# Refining a minibinder against a nuclear transport factor 2 family protein

The target is a nuclear transport factor 2 family protein.

Target sequence: MNIVAGLESLPEGPVRRMFAAAGDHDLEALVAEFSENYINITPNHPERNFAGTRQVRANWTSLFAGIPDLALQVHNAAAADERTVWVEWSLHGNRRDGPAVELAGVAIFTVDQGKLVGVHFYLEPVERASGDIDIAVRTTAGPVLPVGPEP

Starting minibinder: SSSSSDEDEDLTEEEYKVLAAKFEELLEEYEEENGKATYTDLFDLAEEAAEAVGVSEEQLALFMFRYFPIAI

The two are predicted to dock like this:
């Protein structure tokens, strides 16, 4: 079942098919949209940069295992040119071993010959803590919560 | 059947701790020899740890989900 809200905002092509496959938890269909030369860049966390479809498979296998009800939503999308798709999106679900997960942000995909060849990936946890702007500012400005499970 | 490990798809707290300890041991050894591990190296070391400890592929996926930041 494909339950990706906003999927039709994505231009036809490998980005839309990849999101649809992710929403269906269809690992093989998802990985098929990536080039073997795929480069994944996470500028805010460069230690997470990787290349190739083996790591794509490992990452999504891990996500589907850990969040069996993982769901995605596309909020906005734009084809900046014939090779570049900007996507504002989120994912959410319930961890098998813990609390709910909610991530939101932007992915900037590069497409070549009908396959995903790269991304600049900015997806971060949604913080629901209220009240103290000083805490929120410190979290944004410094290294605090990004590693390991958080309640 | 009786040899199925479907009930063993979960990763117990004990199994997680054993796997994490083995992974960290292998990572320390790796980085002493090779310098800082890349993200892909971390994946490879986690697979090696899982094989050494004797956990299933599903348990490894759950370990990686808990141990590493969510990455896509």
């Amino acid at each position: 079942m494909n339950i990706v809200a906003g999927l039709e905002s994505l231009p036809e092509g490998p980005v839309r098919r990849m999101f649809a496959a992710a929403g269906d938890h269809d690992l093989e269909a998802l990985v098929a949209e990536f080039s073997e030369n795929y480069i994944n860049i996470t500028p805010n966390h460069p230690e997470r940069n990787f290349a190739g479809t083996r790591q794509v498979r490992a990452n999504w296998t891990s996500l589907f295992a850990g969040i069996p009800d993982l769901a995605l939503q596309v909020h906005n999308a734009a084809a900046a040119d014939e090779r570049t798709v900007w996507v504002e999106w989120s994912l959410h679900g319930n961890r098998r071993d813990g609390p709910a997960v909610e991530l939101a942000g932007v992915a900037i995909f590069t497409v070549d010959q009908g396959k995903l060849v790269g991304v600049h990936f900015y997806l971060e946890p949604v913080e629901r803590a209220s009240g103290d702007i000083d805490i929120a500012v410190r979290t944004t400005a410094g290294p605090v919560l990004p590693v390991g499970p958080e309640p | 059947s009786s040899s199925s490990s479907d009930e063993d798809e979960d990763l117990t707290e004990e199994e997680y701790k054993v796997l994490a300890a083995k992974f960290e041991e292998l990572l320390e050894e790796y980085e002493e020899e090779n310098g800082k591990a890349t993200y892909t190296d971390l994946f490879d070391l986690a697979e090696e740890a899982a094989e050494a400890v004797g956990v299933s592929e599903e348990q490894l996926a759950l370990f990686m989900f808990r141990y590493f930041p969510i990455a896509i």

Every structure and binding outcome here comes from computation rather than experiment.

## Variant 1: M64->A and A71->N

Binder M64, in helix 3, only grazes target S62, while A71, in the binder's C-terminal loop, brushes target N59 and L63. The variant is predicted to bind more tightly and becomes the best design so far.

A64 remains marginal, but N71 rests against target R48 and hydrogen-bonds to its backbone. The new amide is a plausible source of the gain, though the two mutations are not separated.

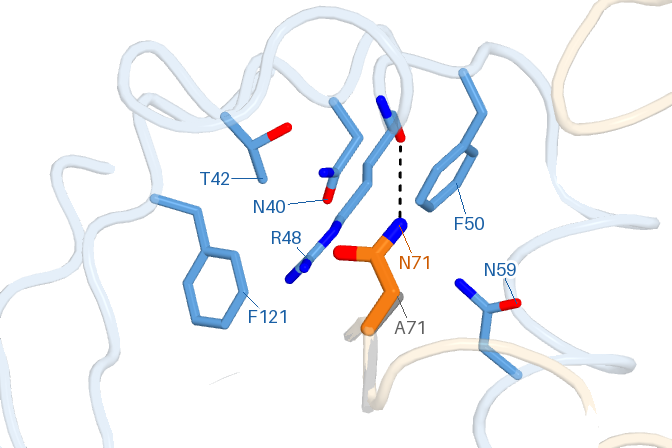
A71->N near target N40, R48 and F50, with the old side chain gray, the new one orange and target residues blue. Only one of the repeated predictions is pictured each time, with dashes for its possible hydrogen bonds; a bond that most other predictions lack is treated as absent in the text.

## Variant 2: I72->M

The binder's last residue, I72, sits among target W60, L63, W89 and F121. Methionine is predicted to boost binding, and it is carried forward.

M72 contacts target F34, W60, F109 and F121 and makes a backbone hydrogen bond with W60. Its longer, unbranched side chain probably fits this aromatic pocket better. Binder N71 gains a hydrogen bond to target N40 and shifts its packing from R48 to F50, while binder Y39 loses a hydrogen bond to target N59.

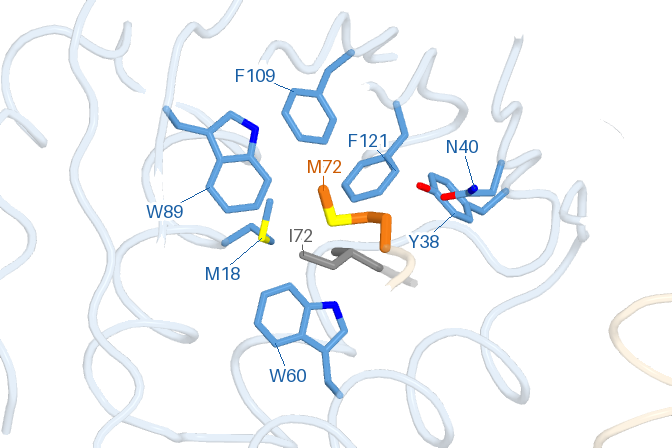
I72->M among target W60, W89, F109 and F121.

## Variant 3: Y39->M and M72->I

Binder Y39, in helix 2, lies against target R48, F50 and Q55, and M72 fills the aromatic pocket. This is a far poorer predicted binder, so variant 2 stays the best design so far.

The binder cannot be placed reliably. Since isoleucine at 72 is tolerated in variant 1, losing the tyrosine ring probably contributes.

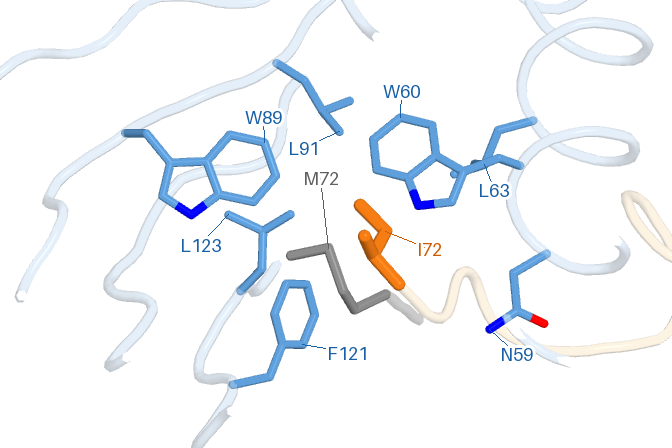
M72->I near target W60, L63, W89 and F121.

## Variant 4: L62->I, P69->G, N71->Q and M72->I

Binder L62, in helix 3, touches target A65 and R96. In the binder's terminal loop, P69 meets target R48, N71 hydrogen-bonds to target N40 and R48, and M72 occupies the pocket. The variant is expected to be a much weaker binder and is dropped.

No dependable complex emerges. Glycine may loosen the loop and glutamine may overreach the hydrogen-bond partners, but no single mutation can be blamed.

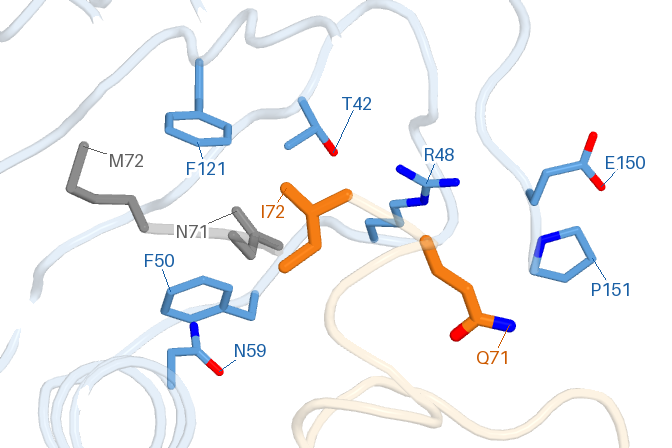
M72->I and N71->Q, overlaid on the earlier pose, near target R48, F50 and F121.

## Variant 5: F43->Q

Binder F43, in helix 2, lies across Q55 and A58 of a target helix. With glutamine, the design is predicted to bind far more weakly, so F43 stays.

Q43 touches the same residues. Elsewhere, binder E47 gains a salt bridge to target R54, and M72 adds pocket contacts. However, binder T40, E58 and F65 lose their polar links to target Q55, R96 and S62, respectively. The broad, rigid ring may seat the binder in a way that a flexible amide cannot.

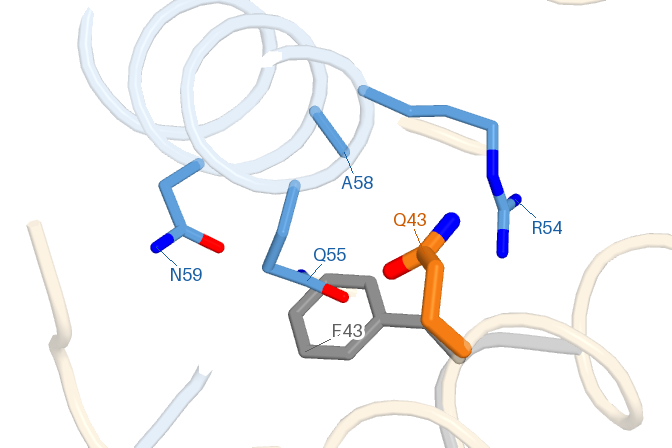
F43->Q beside target R54, Q55, A58 and N59.

## Variant 6: D10->A and F65->K

Binder loop residue D10 forms a salt bridge with target R96. F65, in the binder's helix 3, covers target S62, L63, G66, I67 and R95. The pair is predicted to diminish binding sharply and is discarded.

The binding geometry is uncertain. A likely cost is putting lysine's charge on a partly nonpolar patch beside target R95, while also removing an acidic partner for R96.

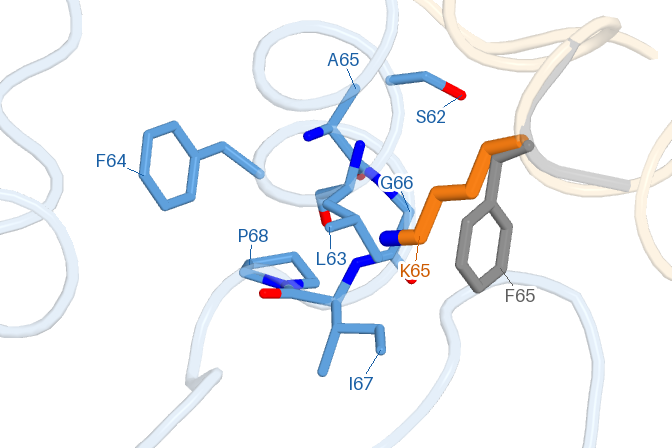
F65->K, overlaid on the earlier pose, near target S62, L63, G66 and I67.

## Variant 7: L62->I and P69->G

Binder L62 leans on target A65 and R96, and binder P69 on target R48. The result is a much poorer predicted binder, and neither mutation is kept.

The complex cannot be modelled with confidence, so this half of variant 4 is damaging by itself. Isoleucine's branching near the backbone may fit the helix less well, or glycine may free a loop that proline holds in shape.

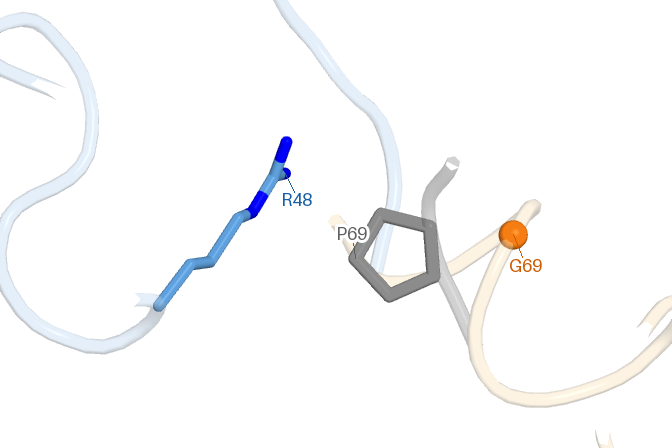
P69->G, overlaid on the earlier pose, beside target R48.

## Variant 8: M72->Q

Binder M72 nestles among target F34, W60, F109 and F121. The glutamine variant is expected to be a far weaker binder, and methionine remains.

No trustworthy placement is found. Because the two side chains are similar in length, polarity is the likely problem: burying an amide among aromatic rings costs it its hydrogen bonds to water.

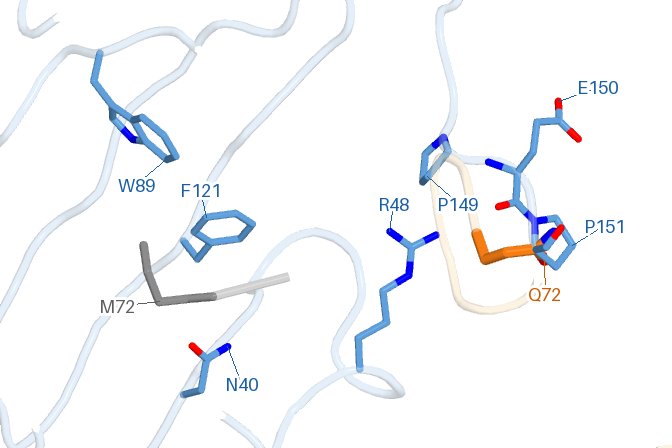
M72->Q, overlaid on the earlier pose, near target N40, W89 and F121.

## Variant 9: L60->V, A64->M, N71->A and M72->I

In the binder's helix 3, L60 has no lasting target contact and A64 skims target S62. N71 and M72 supply the loop's hydrogen bonds and pocket contacts. This combination is predicted to bind much more weakly and is set aside.

Its contacts cannot be read reliably. Three mutations undo the earlier gains, and valine, which favors helices less than leucine does, may add a cost within the binder itself.

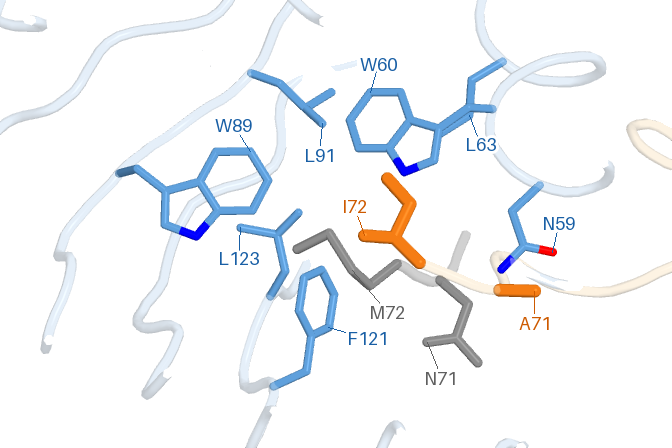
M72->I and N71->A near target N59, W60, L63 and W89.

## Variant 10: F43->H and F65->Y

Binder F43 touches target Q55 and A58, while F65 covers the patch around target L63 and makes a backbone hydrogen bond with S62. These mutations are predicted to diminish binding greatly, and variant 2 stands.

H43 hydrogen-bonds to target Q55 but leaves A58, and Y65 loses target S62. Binder D10 also loses its salt bridge, though M72 gains target W89. Both new rings are more polar, which suggests that at least one site needs nonpolar character more than aromaticity.

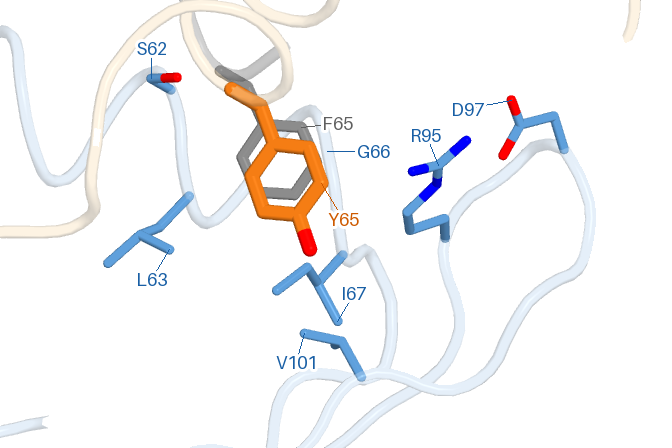
F65->Y near target L63, G66, I67 and R95.

## Variant 11: N71->A and M72->I

Binder N71 hydrogen-bonds to target N40 and R48 and touches F50, next to M72 in the pocket. Reverting both gives a poorer predicted binder, which is not kept.

A71 makes only glancing contacts, I72 returns to target W60, L63, W89 and F121, and binder I70 slips off target L63. With A64 still present, the comparison supports the joint value of N71 and M72, probably through their hydrogen bonds and pocket fit.

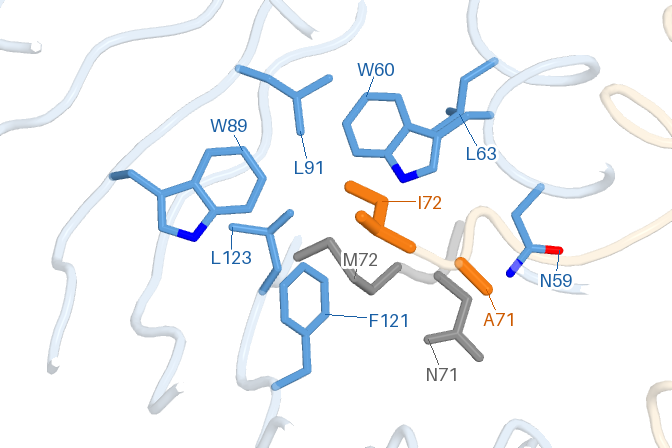
M72->I and N71->A beside target N59, W60, L63 and F121.

## Variant 12: D44->W

Binder D44, in helix 2, forms a salt bridge with target R54. The tryptophan variant is predicted to bind more weakly, so aspartate is retained.

W44 lies against target R54, and binder Y39 regains its hydrogen bond to target N59. Neither appears to compensate for the lost charge pairing.

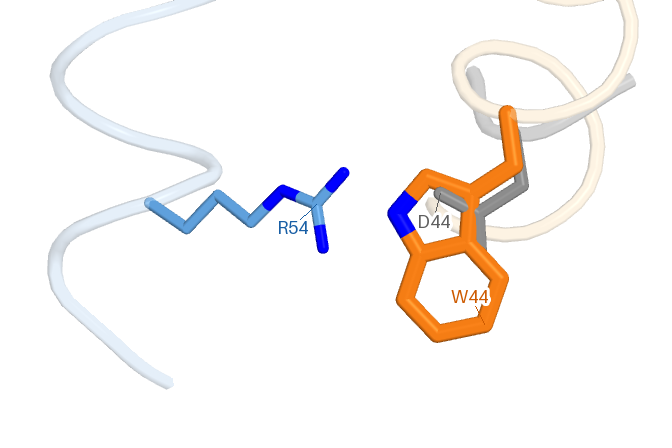
D44->W beside target R54.

## Variant 13: F43->D and E58->D

Binder F43 rests on target Q55 and A58, and E58, in the binder's helix 3, pairs with target R96. This variant is expected to be a much weaker binder and is discarded.

Its position on the target is unresolved. The shorter acid at 58 may struggle to reach the arginine, but variant 5 suggests that a polar replacement for F43 could be enough to explain the loss.

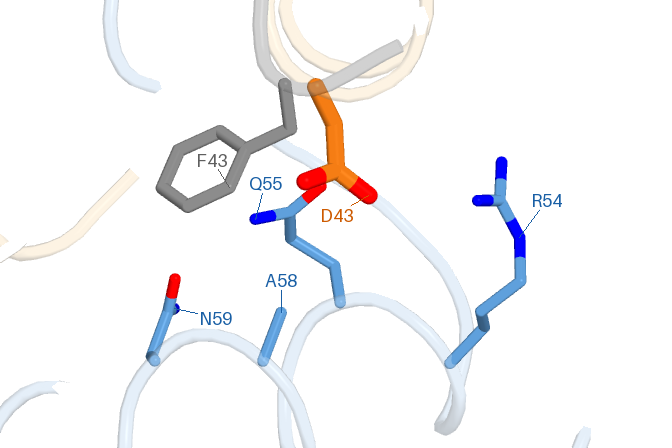
F43->D, overlaid on the earlier pose, near target R54, Q55 and A58.

## Variant 14: F43->V, A64->L, F65->Y and M72->L

Binder F43 and F65 lie along the target helix bearing Q55 and L63, A64 lightly meets target S62, and M72 sits in the pocket. Together the mutations make a far poorer predicted binder, and none is carried forward.

No convincing bound arrangement is found. The replacements are largely hydrophobic, so shape probably matters too, although their individual effects cannot be separated.

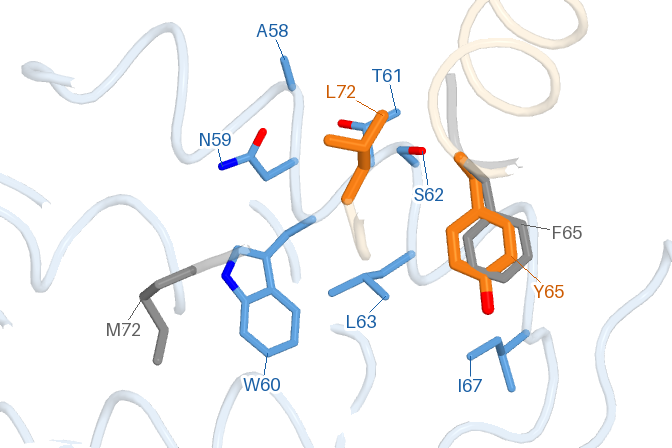
M72->L and F65->Y, overlaid on the earlier pose, near target W60, S62, L63 and I67.

## Variant 15: T40->Y, F43->S, I70->L and M72->N

In the binder's helix 2, T40 hydrogen-bonds to target Q55, which F43 also touches. In its terminal loop, I70 contacts target L63 and L103, and M72 fills the pocket. The variant is predicted to bind far more weakly, leaving variant 2 the best design so far.

The modelled complex is too uncertain to interpret. Polar residues at 43 and 72 echo variants 5 and 8 and may mask any effect of the other mutations.

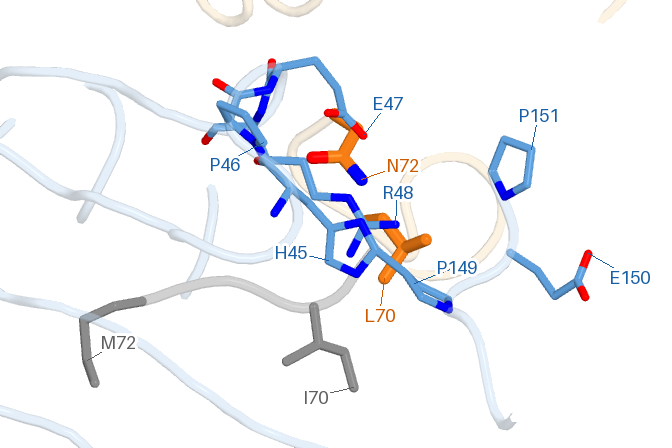
M72->N and I70->L, overlaid on the earlier pose, near target H45, P46, E47 and R48.

## Variant 16: Y16->F, E58->F, F65->V and I70->V

Binder Y16, in helix 1, makes no persistent target contact, and E58 forms a salt bridge with target R96. Binder F65 covers the patch around target L63, and I70 touches target L63 and L103. This variant is expected to be a stronger binder and becomes the best design so far.

F16 still has no steady contact, while F58 lies against target A65 and R96. V65 and V70 keep their predecessors' packing partners, although the backbone hydrogen bond to target S62 is lost. Binder R66 gains contact with target R95, and M72 with target W89, while binder E13 comes near the like-charged target D97. Smaller nonpolar residues may let the binder settle closer as F58 adds contact surface, but the gain belongs to the set.

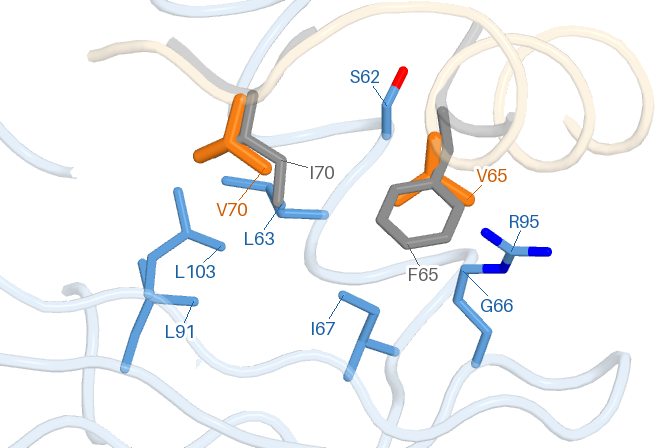
F65->V and I70->V near target L63, I67, R95 and L103.

## What the target wants from a binder

Variant 16 is the best design overall and is predicted to bind far more tightly than the start, with a confidently modelled interface. It carries Y16->F, E58->F, M64->A, F65->V, I70->V, A71->N and I72->M.

Final sequence: SSSSSDEDEDLTEEEFKVLAAKFEELLEEYEEENGKATYTDLFDLAEEAAEAVGVSEFQLALFAVRYFPVNM

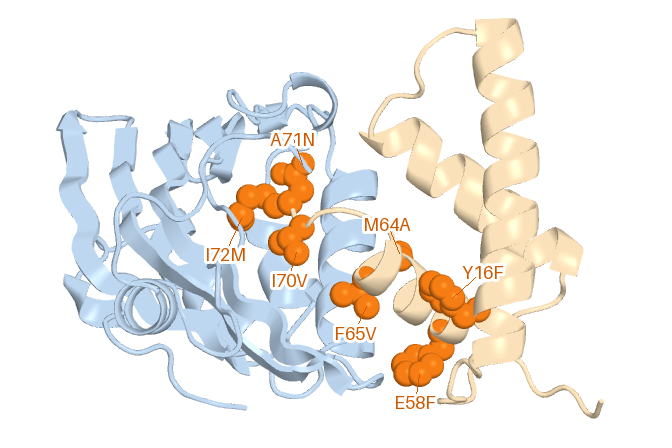
The final complex, with the target pale blue, the binder pale orange and side chains that differ from the start as orange spheres.

The predictions favor methionine at binder position 72, reaching into the target's aromatic pocket, and phenylalanine at 43, lying over target Q55 and A58. They also favor an acid at 44 facing target R54. Single mutations support each of these choices.

The remaining preferences are less certain because they come from combined mutations. They point to asparagine at binder position 71 for hydrogen bonds to target N40 and R48, and to nonpolar residues at 65 and 70, where valine suffices. Phenylalanine at 58 can lie against target A65 and R96, and binder Y39, L62 and P69 appear worth keeping.

The predictions disfavor polar side chains at binder positions 43 and 72, and trading the salt bridge at 44 for bulk. More tentatively, they argue against a charge or hydroxyl at 65 and against glycine at 69 in the terminal loop.